The binder covers a largely helical surface of a bacterial very short patch repair endonuclease, where exposed aromatic and aliphatic side chains lie among charged ones. It is a minibinder of 81 residues. All structures and binding outcomes here are computed predictions, with no experiment behind them.

Target sequence: MADIFSKEKRSEIMSKIRSKNTSIEKAVFRELAKRGVYFQKHYKKAFGNPDVALPRKKKAVFIDGDFWHGYRFEKQKKRLANKYWINKIDTNIKRDRKNRLKLKKNGWKVFRIWEHEIERNFENSINKIESFLIH

Starting binder sequence: MLTEEDIEYSLYAARDLLREAEENPDPKIQDARLALEYLNEVKEYDEETGSDIYSKKRVSLGEGEYTYKEMEKIAEDILNS

Predicted complex (target, then binder):
């Protein structure tokens, strides 16, 4: 146990895990800002609190984690024995769909990108987000 | 046998569960246990195939990046807290 993590290293790791923005979100925000895109982070005035928003253009981006937002959920739920997670993920999927529908009804355009997509190819993912936001 | 696509999902799902466990103390034991089940799938895949594909792969968790073995230790710390 101690061979991998010292007590001080363990405390540092847990503190970094508790940080509000994910490192993925921070990297996206930093890169978009570097490219001169002005946006709102975690915009609470729009349904679903989009992670990136351009309110004047009504453009919303959601950066979703795979497990809690149900990436390939119909396939993956067969691997879950406990209905607790199935029900929680189902609720999140339904809420996400309802929020995106509400946004679209109010004139917003919505783009959803999975965190794993950003981790696999950061540059390509930022290009897609920027293109969506600008065009 | 789980595919590489399923194993990759397991790695990201474990990361998501451990992130949530930090923010919600009541269910964090359950989330950490499920994360360990996913991480065990990754470990068994590497052991059964004789590969090192996932042993060095790092995923983002909070402000850091961790291998599945490091995430096992994080989950164990949560279970013992």
């Amino acid at each position: 146990m101690a061979d991998i993590f010292s007590k001080e290293k363990r405390s540092e790791i847990m503190s970094k895990i508790r940080s509000k923005n994910t490192s993925i979100e921070k990297a996206v925000f930093r890169e978009l800002a570097k490219r001169g895109v002005y946006f709102q982070k975690h915009y609470k005035k729009a349904f679903g609190n989009p992670d990136v928003a351009l309110p004047r253009k009504k453009k919303a981006v959601f950066i979703d984690g795979d497990f809690w937002h149900g990436y390939r959920f119909e396939k993956q739920k067969k691997r879950l024995a406990n209905k607790y997670w199935i029900n929680k993920i189902d609720t999140n999927i339904k809420r996400d769909r309802k929020n995106r529908l509400k946004l679209k009804k109010n004139g917003w355009k919505v783009f959803r990108i999975w965190e794993h997509e950003i981790e696999r190819n950061f540059e390509n993912s930022i290009n897609k987000i920027e293109s969506f936001l600008i065009h | 046998m789980l595919t590489e696509e399923d194993i990759e999902y397991s790695l990201y799902a474990a990361r998501d569960l451990l992130r949530e466990a930090e923010e919600n103390p009541d269910p964090k034991i359950q989330d950490a246990r499920l994360a360990l089940e996913y991480l065990n799938e990754v470990k068994e895949y590497d052991e059964e195939t004789g590969s090192d594909i996932y042993s060095k792969k790092r995923v983002s968790l909070g402000e850091g990046e961790y291998t599945y073995k490091e995430m096992e230790k994080i989950a164990e710390d949560i279970l013992n807290s």

The binder's first helix runs across target D66, F67 and W68, and its second reaches target L80 and W85. A strand, a loop and the third helix meet the target's N-terminal stretch, including I13, I17 and S23. Every swap is in the binder, and each design is compared with the parent, meaning the best design so far.

Would the binder bind better or worse after Y66F?

Result: Neither, predicted binding is similar. Binder Y66, on the second strand, rests against target I13. Phenylalanine keeps that contact and also reaches target I17. The hydroxyl seems dispensable beside these nonpolar residues, but removing it brings no clear gain, so the parent stays.

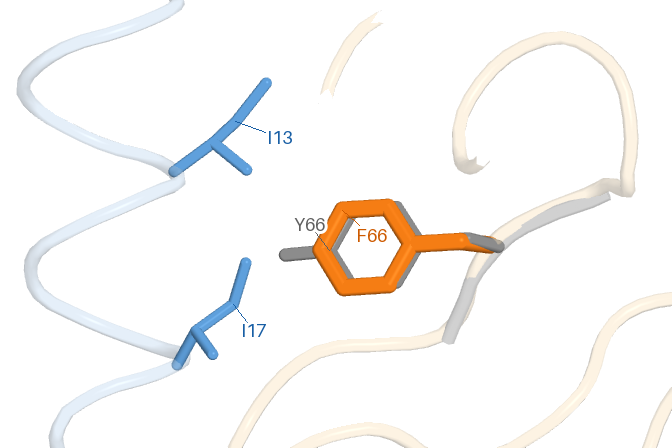
Y66F beside target I13 and I17, with the old side chain in gray, the new one in orange and target residues in blue. Here and below, any dashes link polar atoms that lie close in one sampled model; only those that persist from model to model count as bonds in the text.

Does A13D reduce how well the binder holds the target?

Result: Yes, the predicted hold is greatly reduced. Binder A13, in the first helix, sits against target F67. With aspartate, the binder cannot be placed reliably, so its new contacts are unknown. Burying a charge against an aromatic ring, near acidic target D66, is probably costly.

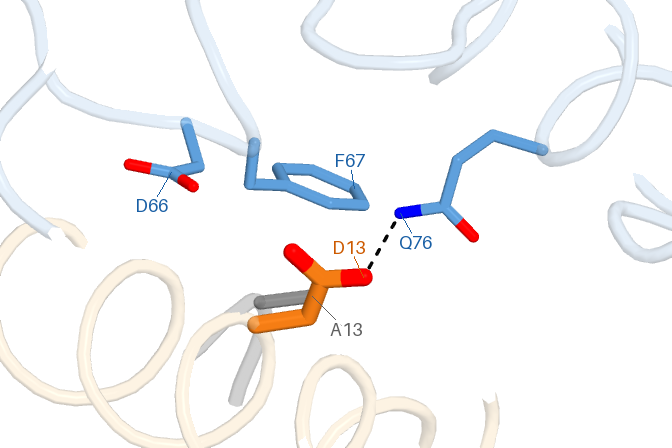
A13D with target D66, F67 and Q76.

Does A13R leave the binder's affinity intact?

Result: No, predicted affinity drops. Alanine's contact with target F67 again gives way to an uncertain binding position. Since both charges fare poorly, this spot probably suits a small, nonpolar side chain, although these designs cannot separate size from charge.

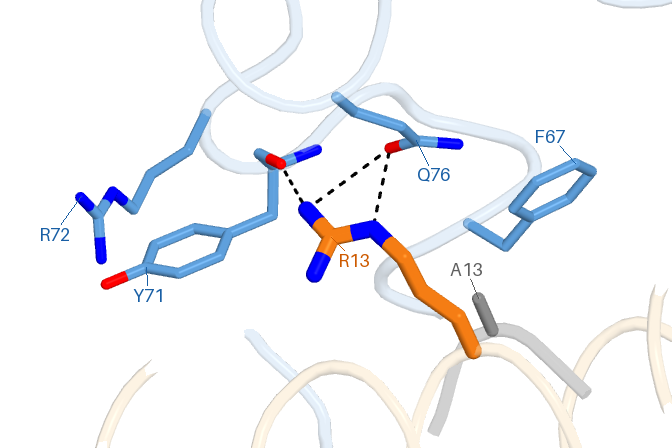
A13R with target F67, Y71, R72 and Q76.

Does binding rise after E5Y and L34Y together?

Result: No, it stays about flat in the prediction. In the first helix, binder position 5 trades salt bridges to target R72 and K75 for a hydrogen bond to target D66 and contact with Y71 and H116. In the second helix, position 34 leaves target F67 and L80, keeps W85 and hydrogen-bonds to N82. Elsewhere, binder R15 loses its salt bridge to target E119. Gains and losses may cancel, and neither swap is kept.

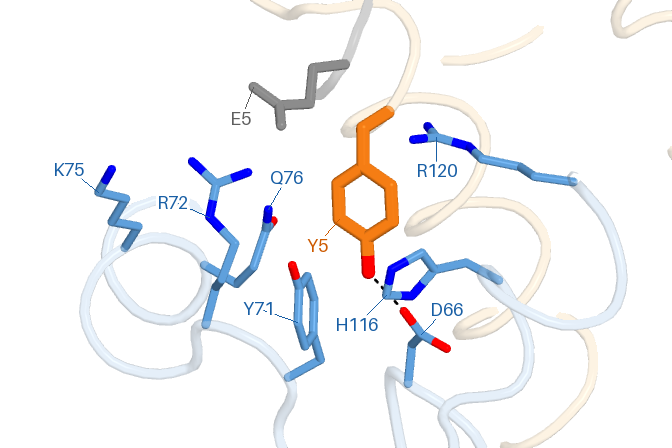
E5Y with nearby target residues, including D66, Y71, R72, K75 and H116.

Does L18I improve binding, or is it a liability?

Result: Neither, it is predicted to be neutral. Binder L18, in the first helix, only grazes target I17, and isoleucine makes no lasting contact. Exchanging similar nonpolar side chains at the margin of the interface apparently matters little.

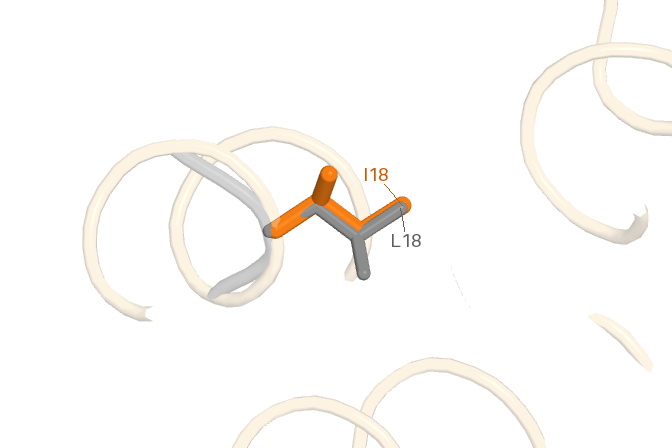
L18I, with no target residue close enough to be drawn.

If the variant with Y9F and R19Q were made, would it lose grip on the target?

Result: No, its grip is expected to stay about the same. Both positions are in the binder's first helix. F9 keeps tyrosine's contacts with target D66 and Q76 and adds F67. Q19 gives up arginine's salt bridge to target E115 and its contact with T22, hydrogen-bonding to the backbone of target I17 instead. The pair is tolerated, though one swap could be offsetting the other, and the parent is unchanged.

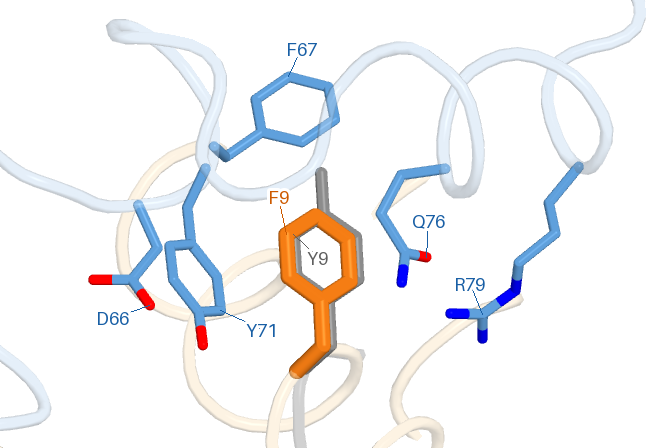
Y9F with target D66, F67, Y71, Q76 and R79.

Would the binder bind better or worse after Y9F and S10R?

Result: Worse, according to the prediction. In the parent, binder Y9 lies against target D66 and Q76, and binder S10 hydrogen-bonds to target R79. The variant settles into no dependable arrangement. Because Y9F is tolerated alongside R19Q, suspicion falls on S10R, which puts a long, positive side chain beside a target arginine. It is not tested alone, so this remains an inference.

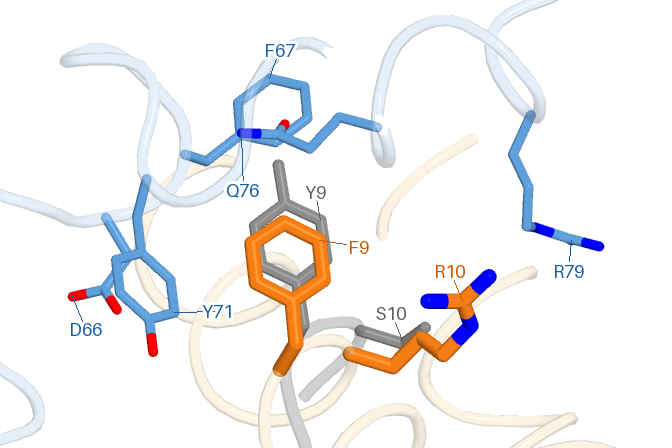
Y9F and S10R with target D66, F67, Y71, Q76 and R79.

Does E20M weaken the binder's hold?

Result: No, the modelled hold is essentially unaffected. Binder E20, late in the first helix, leans on target W68. Methionine, flexible and well suited to aromatic neighbors, touches both W68 and W85. Meanwhile binder L17 moves from target W68 to W85, and binder Q30 loses W85. Contacts seem merely redistributed, and the swap is not kept.

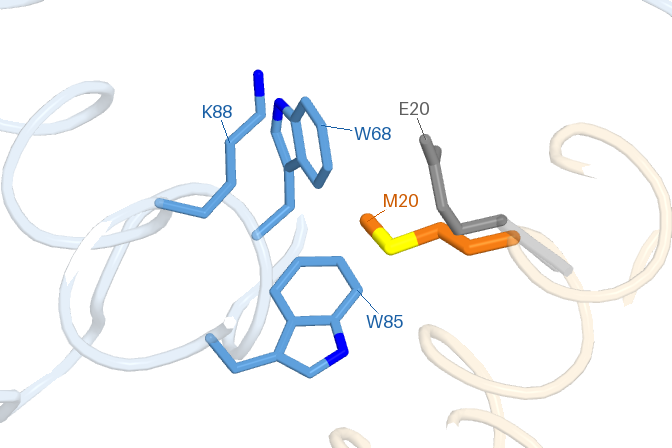
E20M with target W68, W85 and K88.

Does K73Q leave affinity intact?

Result: Yes, predicted affinity is intact. Binder K73, in the third helix, lies along target I4 and F5. Glutamine does the same and also touches target D3. The side chain's carbon stem probably matters more here than its charge. The parent keeps lysine.

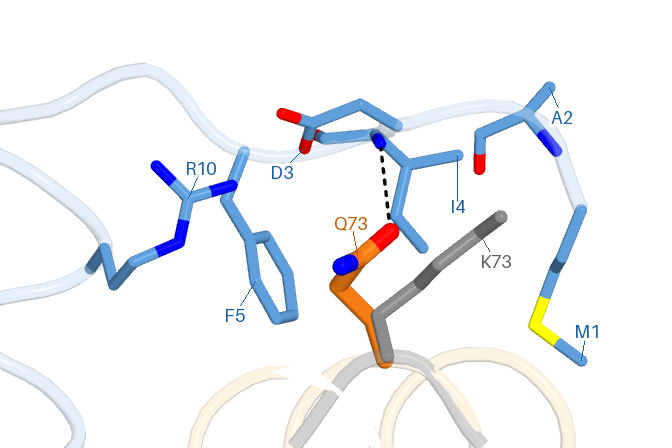
K73Q with the target's N-terminal residues, including D3, I4 and F5.

Does binding rise after L17Y?

Result: No, predicted binding falls sharply. Binder L17, in the first helix, nestles against target F67 and W68. With tyrosine, no trustworthy complex emerges. A larger, rigid ring with a polar tip probably cannot fit the space that leucine fills among these aromatics.

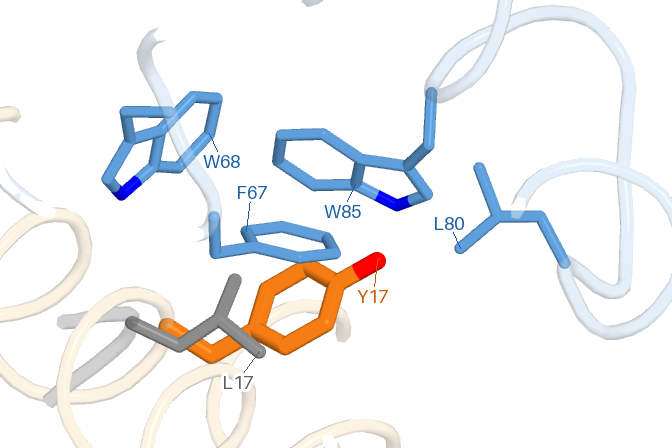
L17Y with target F67, W68, L80 and W85.

Do P27E and Y66F together improve binding, or are they a liability?

Result: They improve predicted binding. Binder P27, in the loop after the first helix, just brushes target Y84, and glutamate finds no steady partner in this model. Binder F66 touches target I13, as tyrosine does. The binder repositions: its E5 hydrogen-bonds to target Y71, Y9 gains target F67 and Y12 gains target D66, while R15 loses target E119 and D16 loses its bond to the target D66 backbone.

Y66F alone is neutral, which points to P27E or to the combination. Replacing proline may let the loop relax, but the direct contacts do not explain the gain. This design becomes the parent, carrying both swaps forward.

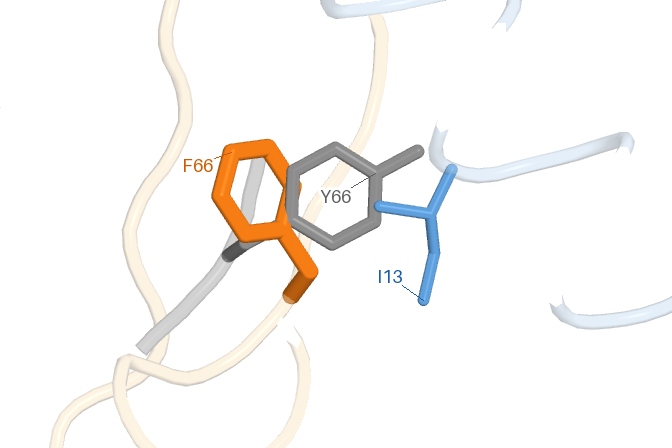
Y66F with target I13.

If the E20L variant were made, would it lose grip on the target?

Result: Yes, its predicted grip loosens greatly. In the current parent, binder E20 rests on target W85. Leucine contacts W68 instead, and the binder moves. Hydrogen bonds from binder E5, D6 and R19 to target Y71, Q76 and the I17 backbone disappear, although binder R15 regains target E119. Methionine is tolerated here in the earlier parent, so losing the charge is unlikely to be the whole explanation. Leucine's branched shape may fit less well, or the changed parent may matter.

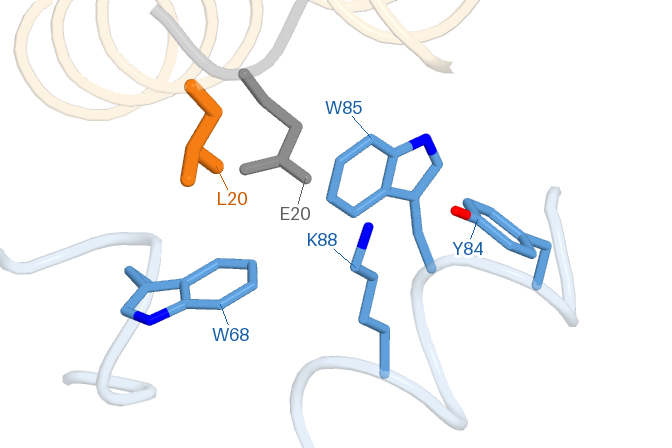
E20L with target W68, Y84, W85 and K88.

Would the binder bind better or worse after I74V?

Result: Neither, the prediction is much the same. Binder I74, in the third helix, touches target F5, I13 and M14, whereas the shorter valine touches target I17. This nonpolar patch seems to accept either side chain, and isoleucine stays.

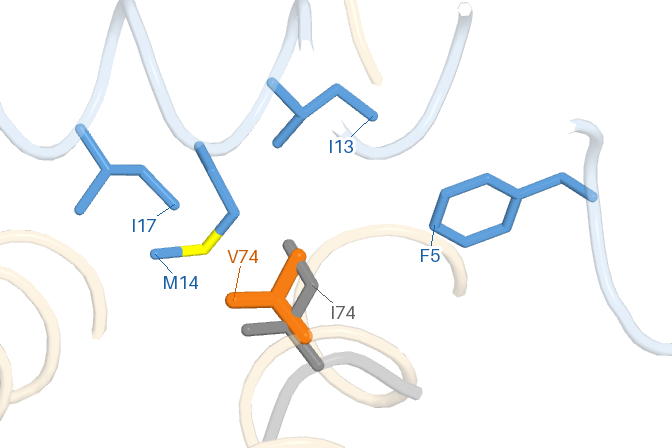
I74V with target F5, I13, M14 and I17.

Does Y68K reduce how well the binder holds the target?

Result: No, the predicted hold becomes firmer. Binder position 68, in the third helix, has no consistent target contact as either tyrosine or lysine. Yet the binder resettles, with R15 forming a salt bridge to target E119 and D16 hydrogen-bonding to the backbone of target D66 and F67. Binder E5, Y9 and R19 lose contacts with target Y71, F67 and I17, respectively. The benefit appears indirect, perhaps arising through the binder's own fold or charge. Y68K joins the parent.

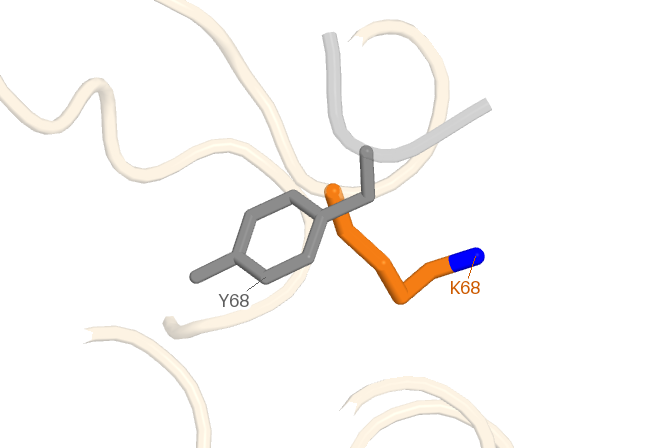
Y68K, with no target residue near enough to be shown.

Do D31E and G62I together leave affinity intact?

Result: No, computed affinity drops. In the binder's second helix, D31 only skims target W68 and W85, while the longer glutamate lies against them. In the loop between the strands, binder G62 uses its backbone to hydrogen-bond with target S23. Isoleucine loses that bonding and contacts target I17, while binder L61 loses I17 and binder E63 loses its backbone bond to target K16. The loop may need glycine's flexibility, but neither swap is tested alone. Both are dropped.

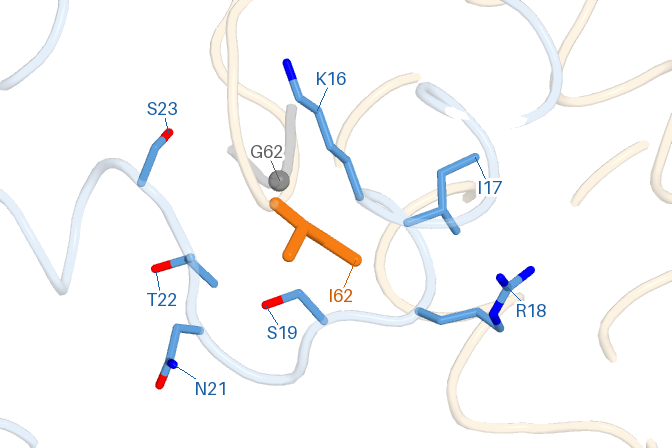
G62I with the target segment that includes K16, I17, S19 and S23.

Does binding rise after Y12R?

Result: No, it is predicted to fall. Binder Y12, in the first helix, lies against target H116. Arginine keeps that contact and forms a salt bridge with target D66, but also brings its positive charge near target R120. Elsewhere, binder D6, Y38 and S60 lose contacts with target Q76, R79 and I24, respectively. Repulsion and these losses plausibly outweigh the new salt bridge, so tyrosine stays.

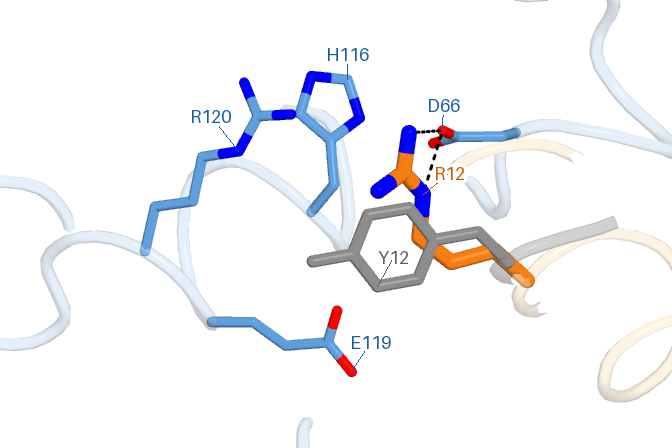
Y12R with target D66, H116, E119 and R120.

The best design overall carries P27E, Y66F and Y68K, and its predicted binding is far better than that of the starting binder. Its interface is modelled with confidence. In this model, binder E27 does hydrogen-bond to target Y84, and binder E20 forms a salt bridge with target K88.

Final binder sequence: MLTEEDIEYSLYAARDLLREAEENPDEKIQDARLALEYLNEVKEYDEETGSDIYSKKRVSLGEGEFTKKEMEKIAEDILNS

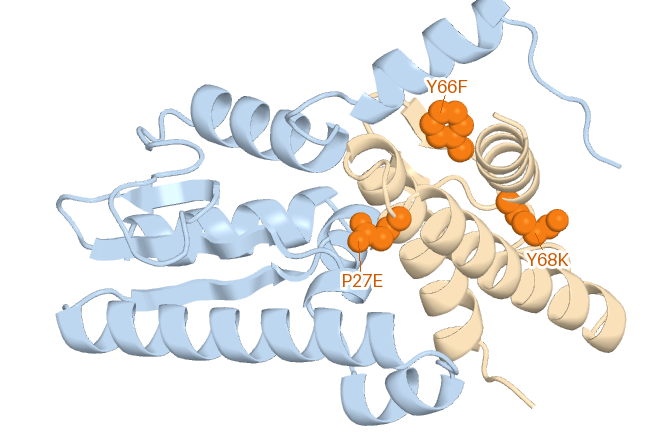
The whole final complex, with the target in pale blue, the binder in pale orange and side chains that differ from the start as orange spheres.

For this target, the predictions favor a close nonpolar fit around its F67, W68 and W85, with a small residue at binder position 13 and leucine at 17, flanked by binder L34 and Y38. They favor tyrosine over arginine at binder 12, and glutamate or, in the starting binder, methionine at 20. Around this core, the best model pairs binder D16 with the target backbone, binder R15 with target E115 and E119, and binder S10 and E41 with target R79. Binder G62 and E63 provide backbone bonds to target S23 and K16, while a nonpolar residue at binder 74 covers the target's N-terminal patch.

The predictions also favor lysine at binder 68 and the pairing of E27 with F66, so positions with little direct contact deserve attention. They argue against a charged residue at binder 13, tyrosine at 17, leucine at 20 and arginine at 12. Less certainly, because these swaps come only in pairs, they discourage arginine at binder 10 and a bulky replacement for the glycine at 62.